Cysteine is the residue that stands out at this site, recurring along the helices of the target, a Cys-rich protein from a Leptospiraceae bacterium. The binder is a nanobody.

Target sequence: MKVSHKAPIRISLFWIWLLTGILSLSCETFRENPELGPCKRGCVEEQNICMLQATSSAEIDLCKESLAKCILRCEREFP

Starting nanobody: DVQLVESGGGLVQPGGSLRLSCAASESISRFNIMAWYRQGPGEQRELVAVIFSMGITAYADSVKGRFTISRDNAKNMVYLLMSNLRPEDTAVYYCNRLRRTPWGQGTQVTVSS

This is the structural model for those sequences.
Amino acid sequence: MKVSHKAPIRISLFWIWLLTGILSLSCETFRENPELGPCKRGCVEEQNICMLQATSSAEIDLCKESLAKCILRCEREFP
Amino acid sequence: DVQLVESGGGLVQPGGSLRLSCAASESISRFNIMAWYRQGPGEQRELVAVIFSMGITAYADSVKGRFTISRDNAKNMVYLLMSNLRPEDTAVYYCNRLRRTPWGQGTQVTVSS
């Protein structure tokens, strides 16, 4: 009879599960909102279209102002 | 080509309000940028306001706080609400996609007592 047969695998799997759970939660808490990146990319795309069409310094300034506002709105809506 | 038809202009006293409308011949939901321009007597056409498909707006300094651009994609309409009008706002107003479409006839706004 194997009297001293501990279950170190069960202890290891338990600690592995705890560690992976903790690491997963930590990774998720450090991650930005998954919608933030796509939102900002949409802002940049509209800026690029705006700048392609702009022909005066006033139009360029409005393109830049619009980009700044767009980014701030993304950060407000997808913190 | 998209056709844009401006309307809603008229004669108004200083301090008054008007709402301009821009009707598009095609759906505007795919247009990333819509804009209002104006041209006063003997002046070059200038950009007044822009609205992006995401709803972000920006204005020329001369009209900030007095004008509001908006869009209704379901109705294919773009609007310019003008408040606290001044004689210097007298111009023909044009709607466009940042110069991407032919200019319409525009709508005359005259601010005079």

Every structure and outcome below is computed, and none has been checked by experiment. Edits are always in the nanobody, and each round builds on the best design so far, called the parent.

Round 1 makes two conservative CDR2 edits, p.Thr57Ser and p.Tyr59Phe, in a starting design whose docking is too uncertain to assign contacts. Predicted binding is about the same, so the parent stays. Removing a methyl and a hydroxyl leaves the placement unresolved.

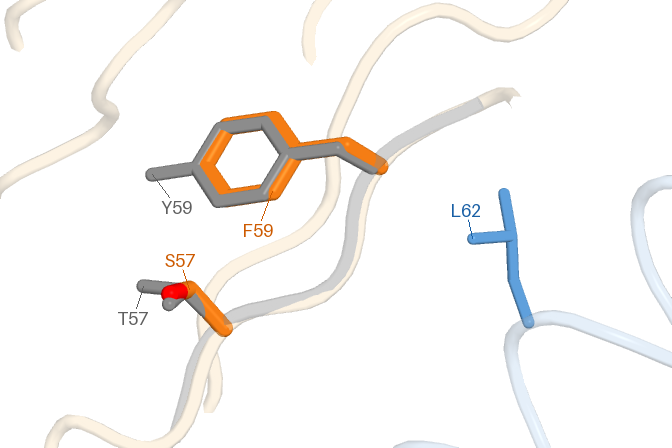
Edits p.Thr57Ser and p.Tyr59Phe near target Leu62, with old side chains gray, new ones orange and target residues blue. Throughout, dashed lines are the polar contacts of just the one model drawn; the text goes by what most predictions agree on, which may be fewer bonds.

Round 2 pairs p.Asn32Lys in CDR1 with p.Tyr59Ser, again with no prior contacts to go on. This variant is predicted to bind better and becomes the parent. It docks in a defined way, with Lys32 against target Glu46 and Ile49, and Ser59 grazing target Leu62 and Glu65. Lysine plausibly suits a patch that is both acidic and greasy, though either edit could be responsible.

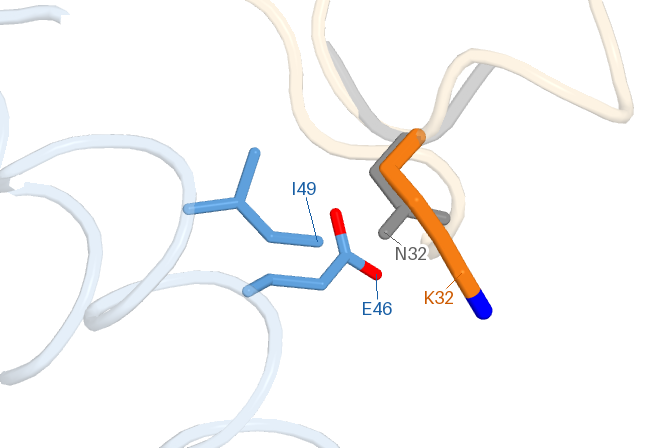
Edit p.Asn32Lys with target Glu46 and Ile49.

Round 3 tries p.Ala58Ile in CDR2, where alanine rests on target Glu65, and p.Leu98Gly in CDR3, where leucine covers target Cys50 and Gln53. The prediction is far worse binding, and the pair is dropped. No reliable docking remains, so the contacts cannot say why.

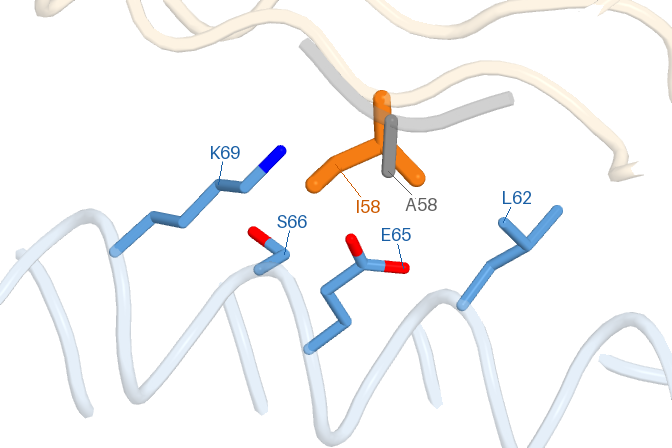
Edit p.Ala58Ile with target Leu62, Glu65, Ser66 and Lys69.

Round 4 brings p.Phe52Gln and p.Arg100Gln. The CDR2 ring lies against target Glu46, Cys50 and Ser66, while the CDR3 arginine just brushes target Gln53. Predicted binding hardly moves, and the parent stays. Gln52 meets target Glu46 and Cys70 and hydrogen-bonds to the Ser66 backbone, while binder Met54 loses Cys70. The polar contact may offset the lost packing.

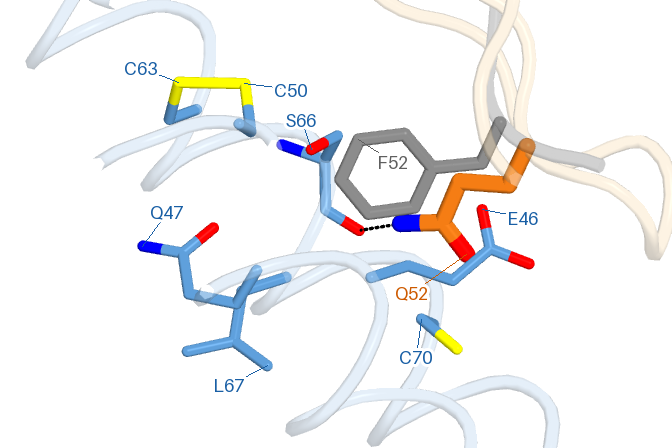
Edit p.Phe52Gln with target Glu46, Cys50, Ser66 and Cys70.

Round 5 combines p.Ser53Gly, p.Gly55Val and p.Ser59Lys in CDR2. Ser53 hydrogen-bonds to target Glu46 through both side chain and backbone, Gly55 skims target Arg73, and Ser59 skims target Leu62 and Glu65. The trio is predicted to bind far worse and is discarded. Its placement is uncertain, perhaps because the Ser53 hydroxyl is gone or valine strains the loop.

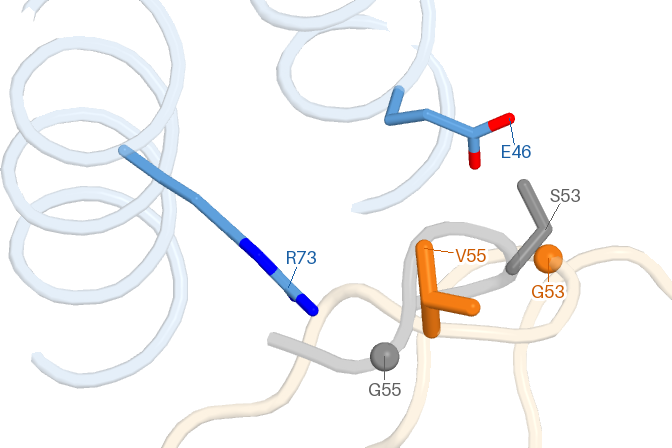
Edits p.Ser53Gly and p.Gly55Val with target Glu46 and Arg73.

Round 6 changes the same two serines, with p.Ser53Glu at the Glu46 contact and p.Ser59Asn at the edge. Modelled binding is worse, so neither is kept. The docking becomes unclear, and repulsion between Glu53 and target Glu46 is a reasonable suspect.

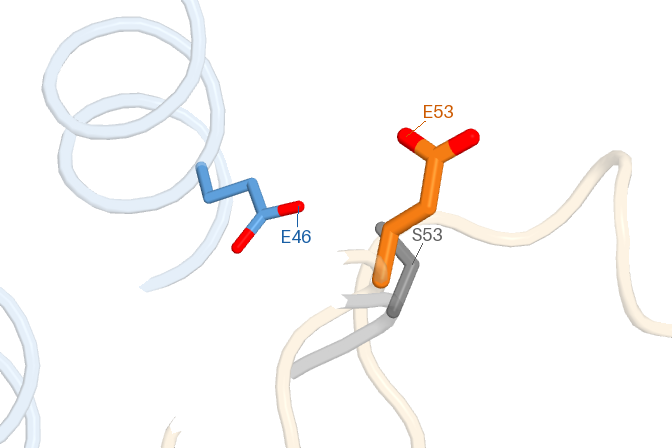
Edit p.Ser53Glu with target Glu46.

Round 7 applies p.Ser53Phe, again at the Glu46 contact, and p.Thr57Leu, whose threonine makes a backbone hydrogen bond to target Lys69. The variant is predicted to bind about as well as the parent, which stays. Phe53 spreads over target Gly42, Cys43, Glu46 and Cys70, and Leu57 only grazes Lys69. Binder Phe52 and Met54 gain contacts while CDR1 lets go of target Ile49 and Cys50, suggesting an even trade.

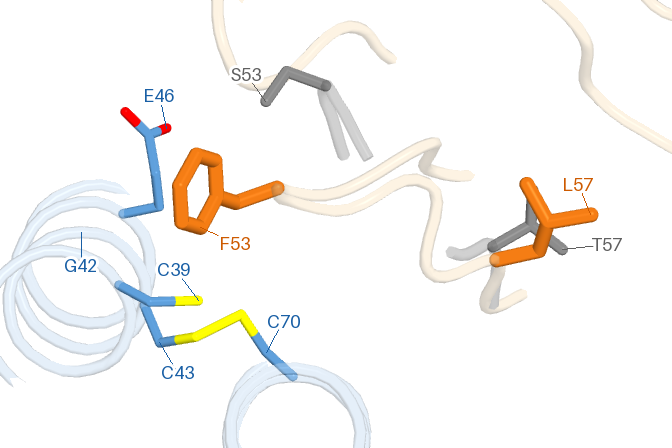
Edits p.Ser53Phe and p.Thr57Leu with target Gly42, Cys43, Glu46 and Cys70, the old binder overlaid on the new pose.

Round 8 takes p.Ser59Asn, beside target Leu62 and Glu65, with p.Leu98Tyr, over target Cys50 and Gln53. Predicted binding is level, and the parent is retained. Both new residues keep the old partners, Tyr98 adds a hydrogen bond to the Cys50 backbone, and binder Met54 reaches target Cys43. Asparagine looks tolerated, which points toward Glu53 as the trouble in round 6.

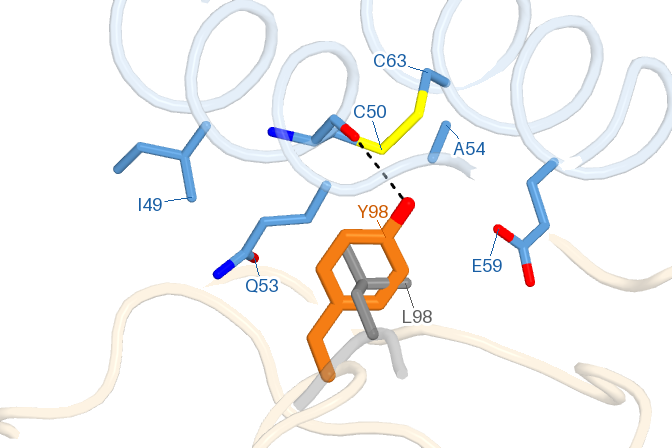
Edit p.Leu98Tyr with target Ile49, Cys50 and Gln53.

Round 9 tests p.Phe52Ile and p.Ile56Glu. Phe52 covers target Glu46, Cys50 and Ser66, and Ile56, also in CDR2, lies along target Ser66, Lys69, Cys70 and Arg73. The pair is predicted to bind worse and is set aside. No clear docking survives. Despite its basic neighbours, position 56 may need nonpolar packing more than a negative charge, though the missing ring confounds this.

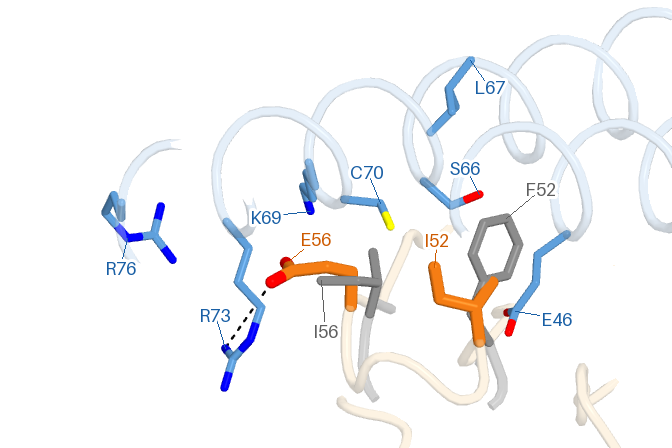
Edits p.Ile56Glu and p.Phe52Ile with target Glu46, Ser66, Lys69, Cys70 and Arg73.

Round 10 replaces two residues that touch target Glu46, through p.Phe52Arg and p.Ser53Arg. Far worse binding is predicted, and the parent stands. The variant has no settled position. Adjacent arginines probably crowd this spot or repel each other, outweighing any attraction to the glutamate.

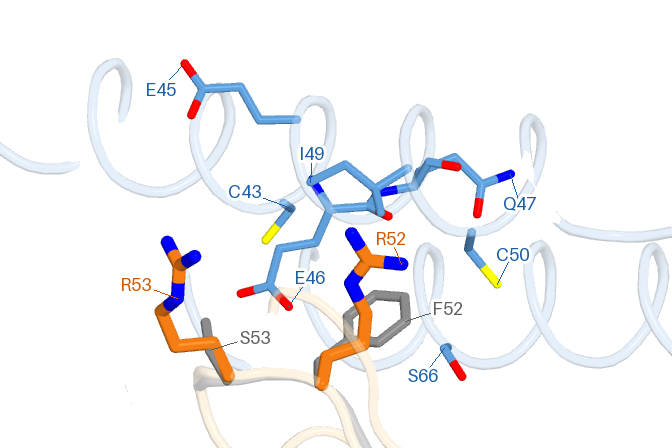
Edits p.Phe52Arg and p.Ser53Arg overlaid on the parent's pose, with target Glu45, Glu46, Cys50 and Ser66.

Round 11 makes p.Ile33Lys, p.Phe52His and p.Met54Phe. Besides the ring over target Cys50, this alters a CDR1 isoleucine on target Ile49 and Cys50, and a CDR2 methionine that touches target Cys70 and bonds through its backbone to Arg73. The result is predicted to bind far worse and is dropped. Docking is unresolved; a charge on a nonpolar patch could explain that, but no edit is isolated.

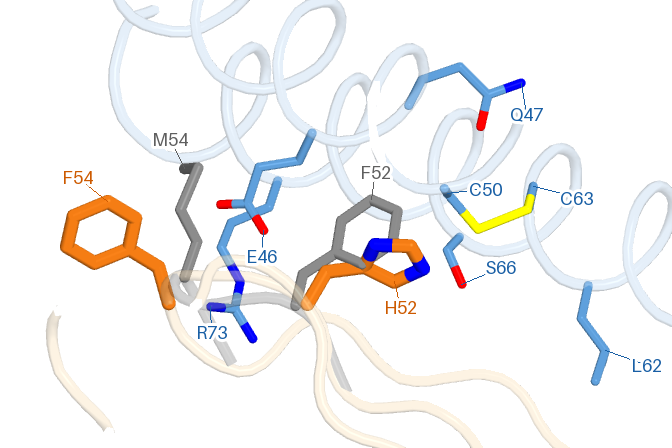
Edits p.Phe52His and p.Met54Phe overlaid on the parent's pose, with target Glu46, Cys50, Ser66 and Arg73.

Round 12 introduces p.Ser53Asn at the Glu46 contact, p.Ile56Tyr over target Cys70, and p.Arg99Tyr in CDR3. Arg99 hydrogen-bonds to target Thr55 and forms a salt bridge with target Glu59. Binding comes out far worse in the prediction, and nothing is kept. The loss of a defined complex may reflect the missing salt bridge, crowding in CDR2, or both.

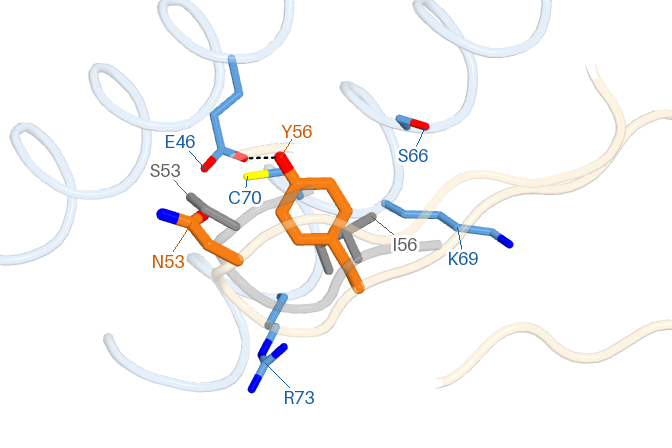
Edits p.Ile56Tyr and p.Ser53Asn with target Glu46, Lys69, Cys70 and Arg73.

Round 13 shortens three side chains with p.Lys32Asn, p.Ile33Ala and p.Ile56Thr. The CDR1 pair covers target Glu46, Ile49 and Cys50, and Ile56 lies on the helix bearing target Cys70. This design is predicted to bind far worse, leaving the parent in place. It cannot be placed reliably, possibly because packing thins on two helices at once.

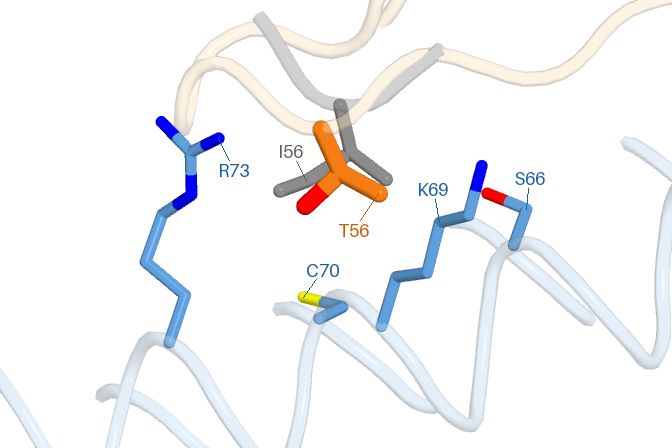
Edit p.Ile56Thr with target Ser66, Lys69, Cys70 and Arg73.

Round 14 combines p.Ala58Ile, p.Leu98Gly and p.Thr101Asp. Ala58 touches target Glu65, Leu98 touches target Cys50 and Gln53, and Thr101 in CDR3 has no steady partner. The variant is predicted to bind far better, and all three edits carry forward. Ile58 now sits against target Leu62 and Ser66. Gly98 barely reaches target Gln53, perhaps making room for framework Tyr37, which gains a hydrogen bond to it. Binder Met54 picks up target Cys39 and Gly42, while binder Ile33 and Leu47 lose Cys50 and Leu62, respectively.

Only p.Thr101Asp separates this design from round 3, so it makes the difference in this background. Yet Asp101 has no steady partner either, and the contacts do not explain its effect.

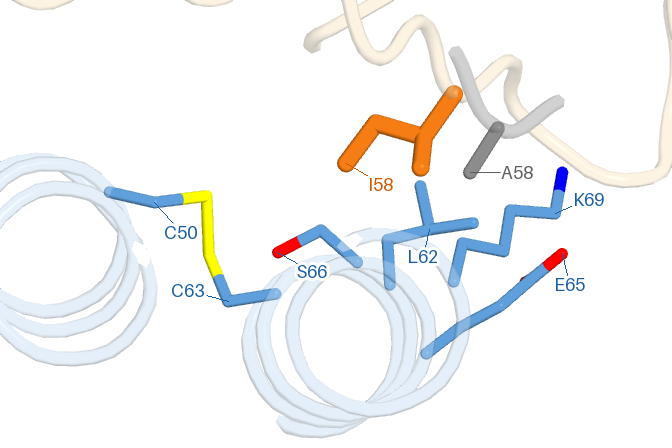
Edit p.Ala58Ile with target Leu62, Glu65 and Ser66.

Round 15 tries p.Phe52Tyr, p.Gly55Glu and p.Arg99His. In this parent Phe52 still covers target Glu46, Cys50 and Ser66, the Gly55 backbone bonds to target Arg73, and Arg99 engages target Gln53, Thr55 and Glu59. Predicted binding is far worse, and the edits are discarded. The docking is again uncertain. Histidine, shorter and mostly neutral, probably cannot replace arginine's network, though the other edits may contribute.

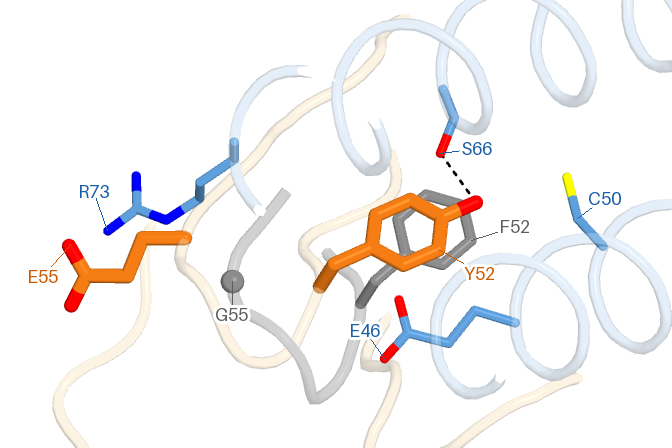
Edits p.Phe52Tyr and p.Gly55Glu with target Glu46, Cys50, Ser66 and Arg73.

Round 16 pairs p.Gly55Asp, at that backbone bond to target Arg73, with p.Ser59Phe, where serine grazes target Leu62. The pair is predicted to bind better and is kept. Asp55 has no steady contact, and Phe59 only brushes Leu62. Binder Tyr37 adds packing on target Gln53, Met54 trades target Gly42 and Cys43 for Arg73, and Lys32 loses a salt bridge to target Glu45. The benefit may be indirect, since neither new side chain's contacts explain it.

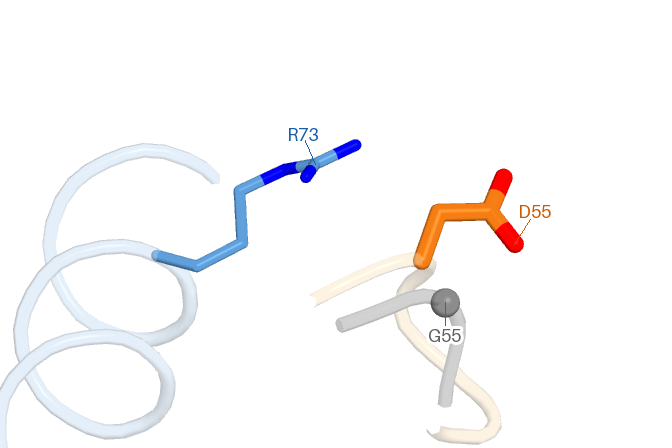
Edit p.Gly55Asp with target Arg73.

That design is the best overall and is predicted to bind far better than the start. It carries p.Asn32Lys, p.Gly55Asp, p.Ala58Ile, p.Tyr59Phe, p.Leu98Gly and p.Thr101Asp.

Final nanobody: DVQLVESGGGLVQPGGSLRLSCAASESISRFKIMAWYRQGPGEQRELVAVIFSMDITIFADSVKGRFTISRDNAKNMVYLLMSNLRPEDTAVYYCNRGRRDPWGQGTQVTVSS

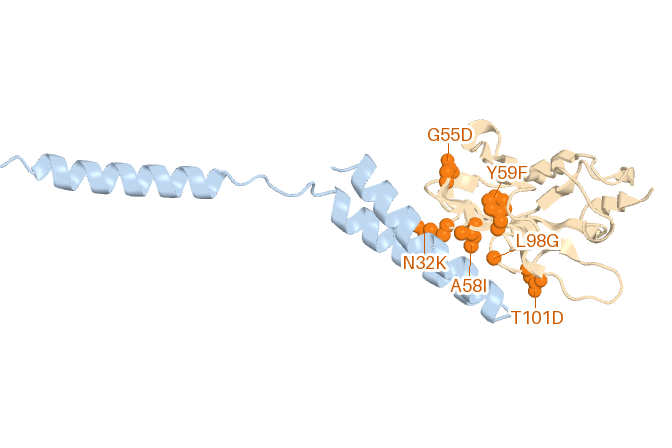
The final complex, with the target pale blue, the binder pale orange and side chains that differ from the start as orange spheres.

For this target, the predictions favor nonpolar packing along the helices: binder Ile33 on Ile49, Phe52 on Cys50, Met54 on Cys39 and Arg73, Ile56 on Cys70, and Ile58 on Leu62. Around that core they favor polar partners, with binder Lys32 and Ser53 at target Glu46, Tyr37 at Gln53, and salt bridges from Arg99 to target Glu59 and framework Lys64 to target Glu65. Glutamine at binder position 52 and phenylalanine at 53 appear tolerated, while Ile58 with Gly98 is favored only alongside Asp101. The predictions disfavor combinations that put charge at binder positions 33, 52, 53 or 56, trim the packing isoleucines, or replace Arg99, although each of those warnings rests on edits made together.